Substitutions in a minibinder against the PGDYG protein

The target was the PGDYG protein, or possibly one domain of it: MKYIRIKPIIVEAIQCFTTPESIAQIEKFVGDSVKINNNLNPPHIEISTYPAPFRNGEMVDSVLIEPGDYVLRDEEGYFDTMTKDEFEEEFKEVSE

The starting design was a 68-residue minibinder: SLYFRLARELPESEREQAFEEAYAIFLEGKAKMAEIGDELEYLRTKRRMYYAIKAVDKRWWRELLARQ

Predicted structure:
Amino acid sequence: MKYIRIKPIIVEAIQCFTTPESIAQIEKFVGDSVKINNNLNPPHIEISTYPAPFRNGEMVDSVLIEPGDYVLRDEEGYFDTMTKDEFEEEFKEVSE
Amino acid sequence: SLYFRLARELPESEREQAFEEAYAIFLEGKAKMAEIGDELEYLRTKRRMYYAIKAVDKRWWRELLARQ
Repeated sequence: MKYIRIKPIIVEAIQCFTTPESIAQIEKFVGDSVKINNNLNPPHIEISTYPAPFRNGEMVDSVLIEPGDYVLRDEEGYFDTMTKDEFEEEFKEVSE
Repeated sequence: SLYFRLARELPESEREQAFEEAYAIFLEGKAKMAEIGDELEYLRTKRRMYYAIKAVDKRWWRELLARQ
């Protein structure tokens, strides 16, 4: 038999671009978990994510944002990123 | 990734087996990064690795759901 979770996965999210307005929103949303390189045009934005260790002590704990990506925060306060297509396939906005 | 956190409910040994595929993808990406002297291309390659790793974690999480 197949089962689904009784409780859905709930996140807060923003869509990200490299405009000054979007960068300000990203900084407000993620706080210290963002690194921005304003020396490039367009600026480059890197998000710190939950560390995912692999074999031999290797891990991935940050990711470059591309325009149209979403940054999301889960119920425990951890961040992830998704491409636009992945996020919109997996999540639906809820009215509050 | 979100899927990594969801999938880690399994015993460590079963999770390590799933990581063999992810590790192969990581080594392939790491070899490419070692050839790059450009910080932007390094970050783009790291991004590709992140999403490749997420795809493995997402597949593992879906397998957990199917076992239930």

The site was mostly strands and loops, with many acidic side chains. The binder's third helix ran from target His44 and Glu46, past Val63 and Asp69, to Asp80, Glu86 and Glu90. Its first helix lay against target Ile9, Tyr50 and Tyr78, and its second against Phe54, Arg55 and Glu58. All structures and binding outcomes here were computed, and none was measured. Each design was compared with the template, meaning the best design up to that point.

1. The first design combined Arg47Trp and Lys58Asn, both in the third helix. Arg47 had lain against target Val63 and Glu66, hydrogen-bonded to the Leu64 backbone and formed a salt bridge with Asp69, while Lys58 had paired with target Glu90. Predicted binding was much weaker than the template's. The variant could not be placed reliably on the target. Removing positive charges that faced carboxylates probably hurt, though either substitution could have been responsible.

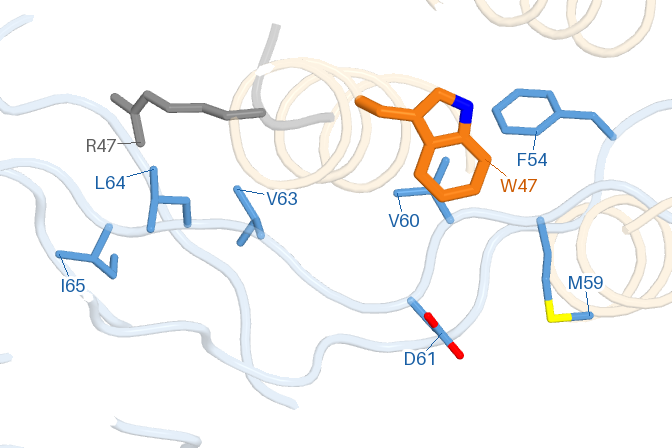
Arg47Trp overlaid on the template's pose near target Val63, Leu64 and Ile65, with the old side chain gray, the new one orange and target residues blue. Only one of the repeated predictions is pictured each time, with dashes for its possible hydrogen bonds; a bond that most other predictions lack is treated as absent in the text.

2. Next came Arg44Gln with Lys46His. Arg44 had only grazed target Leu64, whereas Lys46 had a salt bridge to target Glu46 and a hydrogen bond to Ser62. Computed affinity fell sharply, and no dependable pose emerged. Histidine is shorter than lysine and mostly neutral, which made position 46 the likelier cause.

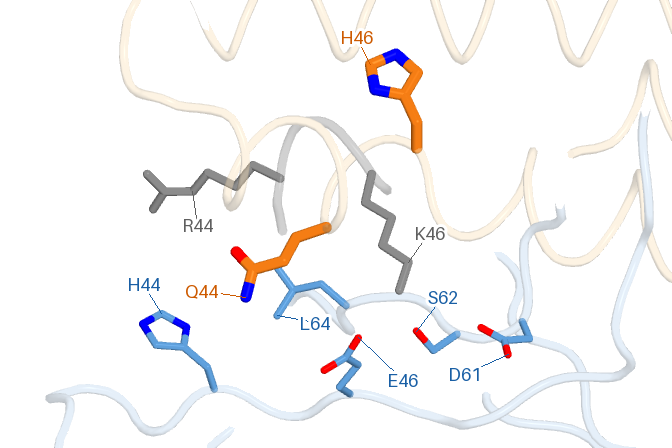
Lys46His and Arg44Gln overlaid on the template's pose, with target His44, Glu46, Ser62 and Leu64.

3. Ser1Leu was paired with Leu43Asp. The N-terminal serine had brushed target Tyr50 and Asp80, and Leu43, in the third helix, had packed against target Glu46 and Leu64. Introducing both gave looser predicted binding, with an uncertain placement. Aspartate would have traded nonpolar packing for a negative charge beside target Glu46, although Ser1Leu may also have contributed.

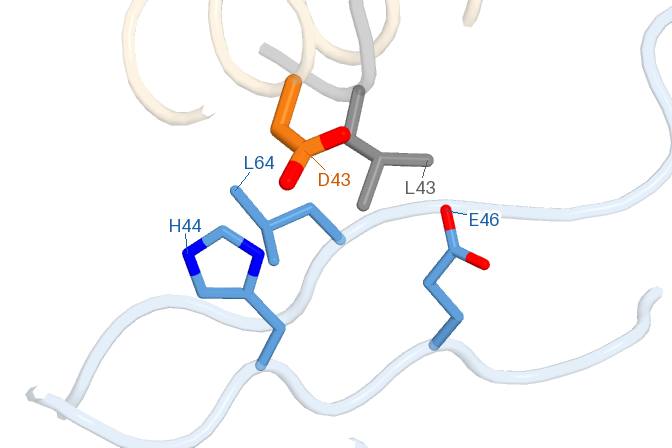
Leu43Asp with target His44, Glu46 and Leu64.

4. Arg47Tyr came with Gln68Phe. Arg47 had linked target Asp69 and the Leu64 backbone, while the C-terminal Gln68 had scarcely reached target Tyr3. The mutant's modelled binding was greatly diminished, and its position was unresolved. Like tryptophan, tyrosine lacks arginine's charge and flexible reach. The two results suggested a need for arginine here, though neither substitution was tested alone.

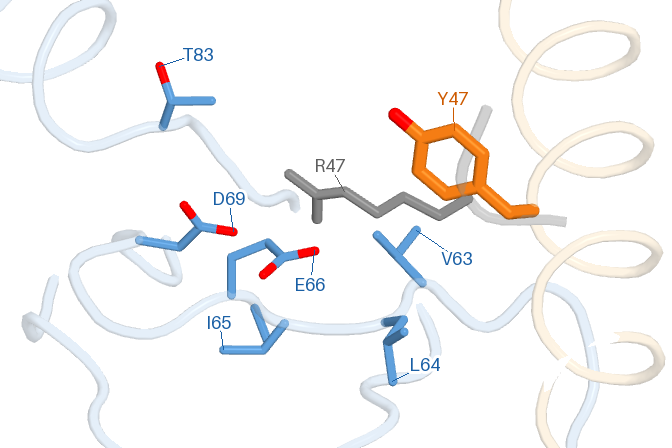
Arg47Tyr with target Val63, Leu64, Glu66 and Asp69.

5. Leu40Gln and Leu43Thr altered the start of the third helix, where the leucines had rested on target His44 and on Glu46 and Leu64, respectively. Judged against the template, the predicted hold was looser. No trustworthy complex was obtained. Both replacements were more polar, and threonine, like aspartate, is shorter than leucine, so a small nonpolar patch may have been lost.

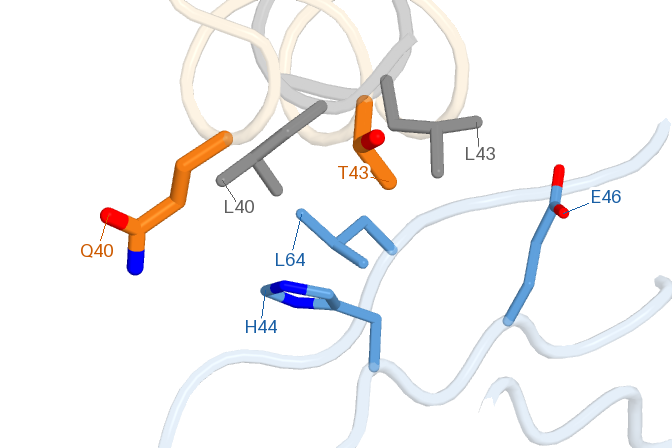
Leu43Thr and Leu40Gln overlaid on the template's pose, with target His44, Glu46 and Leu64.

6. Lys46Tyr was made alone, replacing the lysine that reached target Glu46 and Ser62. Relative to the template, it made the predicted interaction far weaker and left the pose in doubt. This isolated position 46 and agreed with the histidine result. A flexible, positive side chain apparently suited this polar, acidic spot better than a ring.

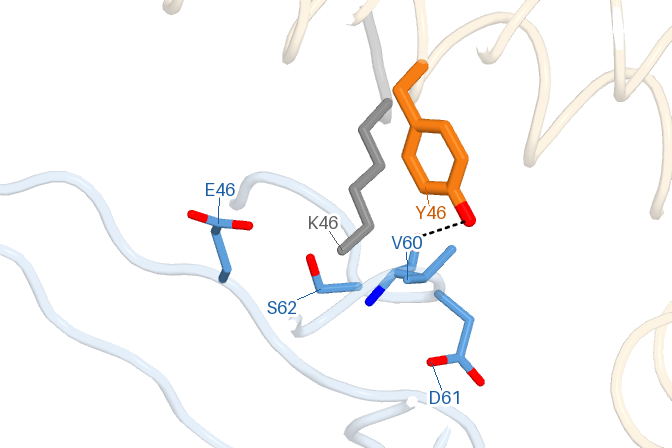
Lys46Tyr with target Glu46, Val60, Asp61 and Ser62.

7. Arg8Asn was combined with Lys54Tyr. Arg8, in the first helix, had made glancing contact with target Tyr50. Lys54, in the third, had bridged target Asp80 and Glu86 and hydrogen-bonded to the Thr81 backbone. Binding was predicted to be much weaker, and the binder found no convincing orientation. Tyrosine probably could not replace a compact charged group among those oxygens, but the arginine's loss may have mattered too.

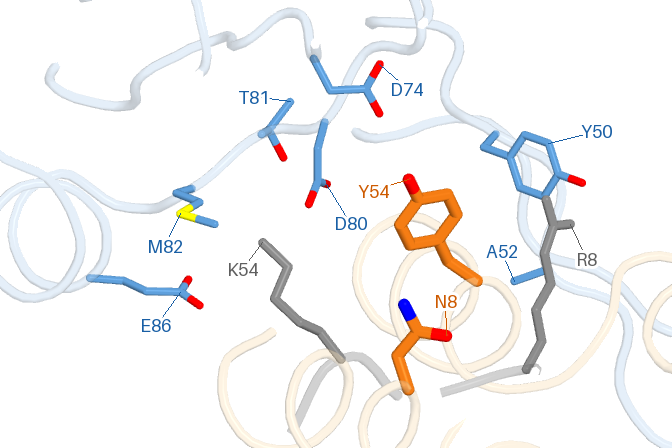
Lys54Tyr and Arg8Asn overlaid on the template's pose, with target Tyr50, Asp80, Thr81 and Glu86.

8. Leu65Gln changed a residue near the end of the third helix that had no steady contact with the target. Predicted affinity rose sharply, and this design became the template. Gln65 made no steady contact either. Elsewhere, binder Arg8 gained a salt bridge to target Glu76, Lys46 gained one to Asp61, and Phe26 packed on Val60. Binder Phe4 lost target Tyr50, and Lys54 lost Glu86. The effect seemed indirect, perhaps a change in how the helices settled.

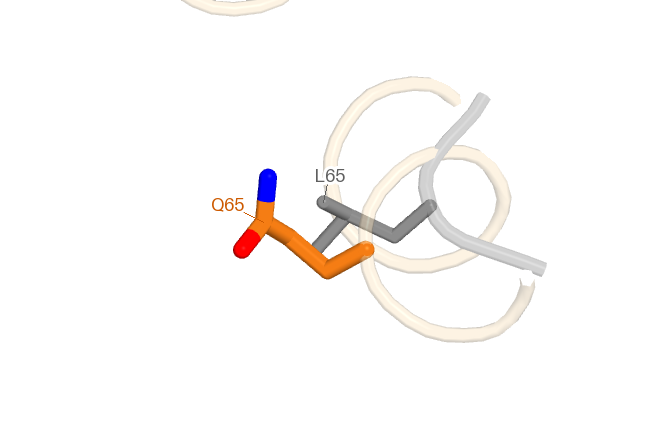
Leu65Gln, with no target residue close enough to draw.

9. Arg62Glu reversed a charge in the third helix, where the template's arginine paired with target Glu90. With it came looser predicted binding. Glu62 had no steady partner. Binder Met49 picked up target Phe54, but Ala22 lost it, Phe4 lost Ala52 and Arg8 lost Glu76. A new negative charge was plausibly unwelcome near this acidic part of the target.

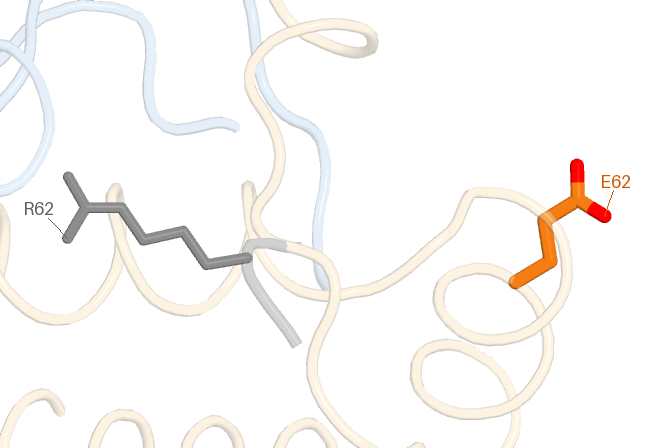
Arg62Glu, with the template overlaid on the variant's pose and no target residue close enough to draw.

10. Ile53Tyr and Lys54Arg changed neighbours in the third helix. Ile53 had packed on target Phe54, and Lys54 had held target Asp80 and the Thr81 backbone. Modelled binding was greatly diminished. Locally things looked favorable: Tyr53 touched target Ala52, Pro53 and Phe54 and hydrogen-bonded to the Pro53 backbone, while Arg54 kept the lysine's partners and added Glu86. However, the binder shifted. Despite new contacts elsewhere, its Leu2 lost target Asp80 and its Tyr3 lost Met82. The added bulk may have pried the first helix from its seat.

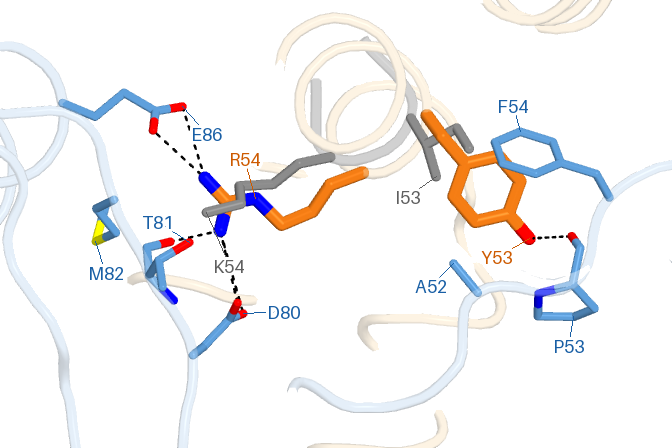
Lys54Arg and Ile53Tyr with target Pro53, Phe54, Asp80, Thr81 and Glu86.

11. Tyr23Ile was joined by Gln68Met. Tyr23, in the second helix, had packed against target Phe54 and Arg55 and hydrogen-bonded to Glu58, while Gln68 had rested on target Arg5. Against the template, the predicted grip was far looser, and no reliable arrangement was found. Isoleucine offers neither a flat ring nor a hydroxyl, a plausible cause, though the methionine was not tested separately.

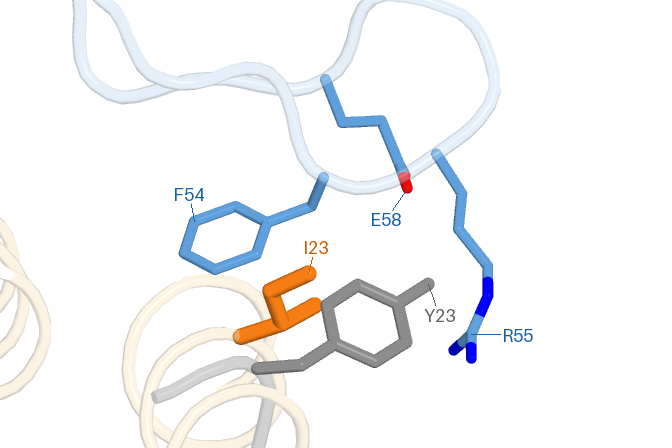
Tyr23Ile overlaid on the template's pose, with target Phe54, Arg55 and Glu58.

12. Phe19Glu came with Leu64Tyr. Phe19, in the second helix, had packed on target Phe54 and Arg55, and binder Leu64 had no steady target contact. The pair made the predicted interaction stronger, and both entered the template. Glu19 kept the packing and added a salt bridge and a backbone hydrogen bond with target Arg55, while Tyr64 stayed clear. Binder Glu20 gave up its own bridge to Arg55, Tyr3 gained a hydrogen bond to target Glu90, and Phe4 regained Tyr50. An acid suited this basic spot, but the gain could not be assigned to either substitution.

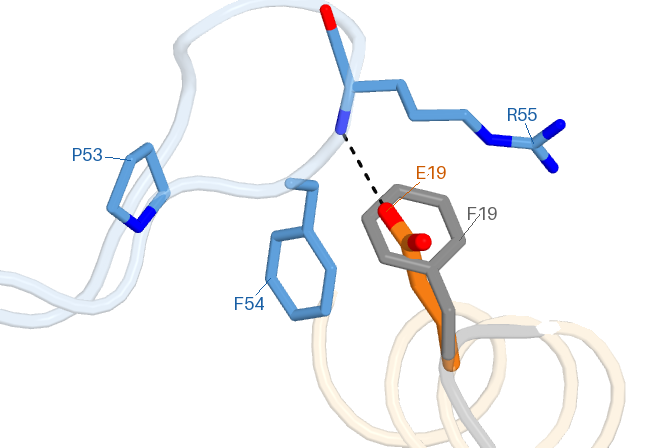
Phe19Glu with target Pro53, Phe54 and Arg55.

13. Glu35Lys reversed a second-helix charge that had no steady partner on the target. Predicted binding was on par with that of the template, which was retained. Lys35 also stayed out of contact, so extra positive charge away from the interface seemed to offer little.

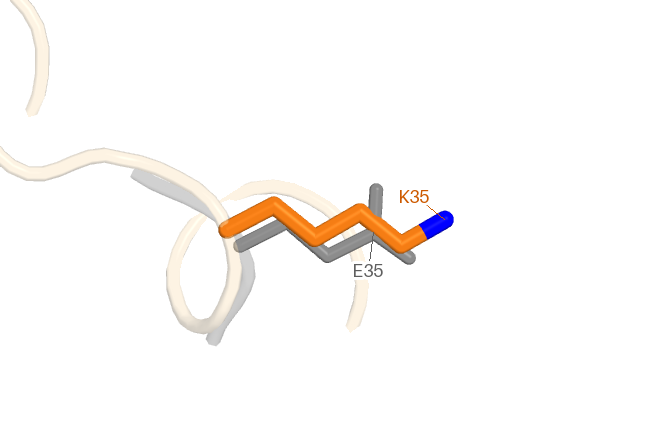
Glu35Lys, with no target residue close enough to draw.

14. Arg48Glu made the opposite reversal in the third helix, at another residue without steady target contact. Computed affinity was essentially flat, and the substitution was not kept. Glu48 remained unengaged, while binder Phe26 gained target Met59 and Lys46 paired with Asp61. Although next to Arg47, this position presumably pointed away from the site.

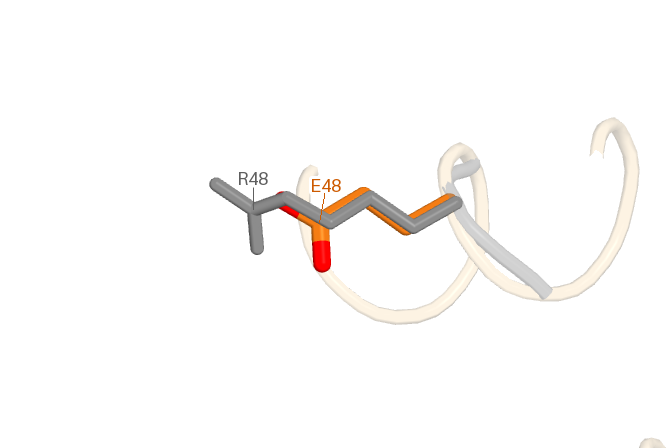
Arg48Glu, with no target residue close enough to draw.

15. Trp60Ala removed a large third-helix ring that had not consistently touched the target. Predicted binding held steady, and the template stood. Ala60 made no steady contact. Binder Trp61 lost target Ile9, and the Met59 and Asp61 contacts of the previous design appeared again. The ring was apparently dispensable in the modelled complex, although its role in folding was untested.

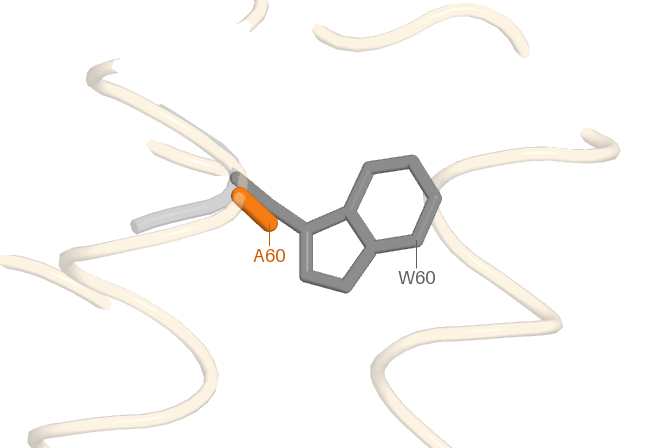
Trp60Ala, with no target residue close enough to draw.

16. Arg62Phe again replaced the arginine that paired with target Glu90. The mutant's modelled binding was preserved, and the template was unchanged. Phe62 had no steady target contact, so the salt bridge appeared expendable. The earlier penalty from glutamate therefore more likely reflected its negative charge, though the templates differed.

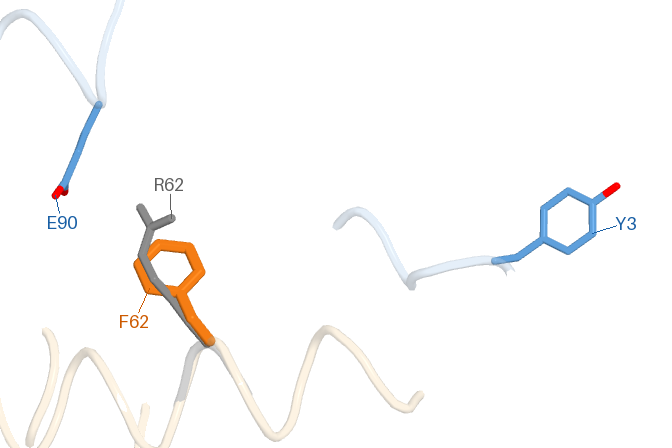
Arg62Phe with target Tyr3 and Glu90.

17. Asp57Tyr and Glu63Ala replaced two third-helix acids, neither in steady contact with the target. Judged against the template, the predicted hold was firmer, and both were carried forward. The new residues also stayed off the target. Binder Ser1 gained a backbone-to-backbone hydrogen bond with target Tyr50 and a hydrogen bond to Asp80, and Phe4 packed on Pro51. Binder Glu19 lost its packing on target Arg55, and Tyr23 lost Asn56. Less negative charge may have helped against an acidic target, but the neutral results at positions 35 and 48 argued against net charge alone.

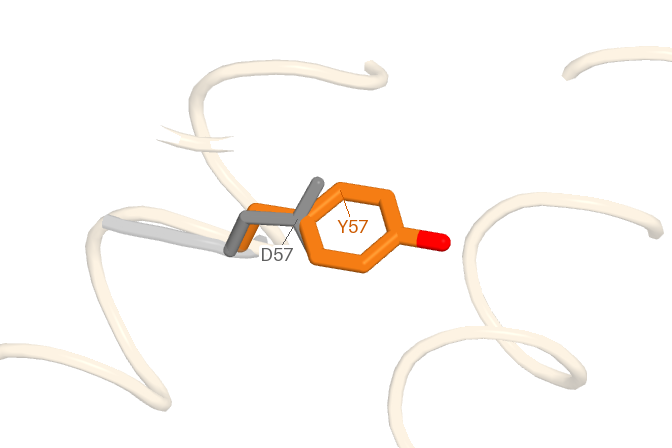
Asp57Tyr, with no target residue close enough to draw.

18. Tyr23Asp replaced the ring that lay on target Phe54 and Arg55 and hydrogen-bonded to Glu58. Relative to the template, the predicted interaction became weaker. Asp23 touched target Arg55 and formed a salt bridge with it, but no longer reached Phe54 or Glu58, and binder Ala22 also lost Phe54. As with isoleucine, the missing ring and hydroxyl probably mattered, and the new ion pair did not compensate.

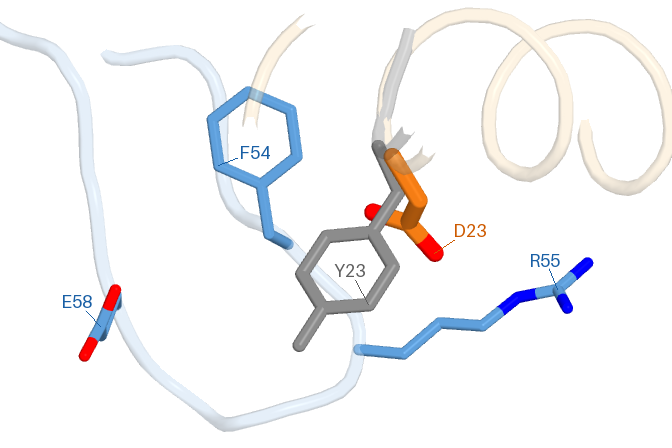
Tyr23Asp with target Phe54, Arg55 and Glu58.

The best design overall was design 17, carrying Phe19Glu, Asp57Tyr, Glu63Ala, Leu64Tyr and Leu65Gln: SLYFRLARELPESEREQAEEEAYAIFLEGKAKMAEIGDELEYLRTKRRMYYAIKAVYKRWWRAYQARQ

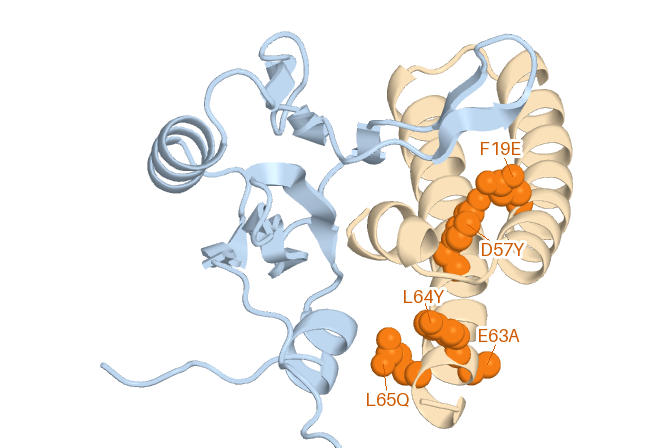
The whole final complex, with the target pale blue, the binder pale orange and side chains that differ from the start as orange spheres.

This design had a confidently modelled interface and was predicted to bind far better than the start. None of its substituted residues, even Glu19, was among the final interface contacts, so they probably acted indirectly.

The predictions favored a binder that met this target's acids and backbone oxygens with long, positive side chains. The clearest case was Lys46, beside target Ser62 and Glu46. Paired substitutions also supported Arg47 against target Asp69 and the Leu64 backbone, and Lys54 against Asp80, Glu86 and the Thr81 backbone. Packing appeared to need a leucine-like residue at binder position 43, against target Glu46 and Leu64, and tyrosine at 23, spanning Phe54, Arg55 and Glu58. Binder Leu2, Phe4, Arg5, Tyr50 and Tyr51 also carried the interface but were never varied.

The predictions disfavored rings in place of binder Lys46, Arg47 or Lys54, short polar residues at 43, enlarging 53 and 54 together, and acids at 23 or 62. They favored preserving the central contacts and varying the third helix where it did not touch the target, above all with glutamine at 65.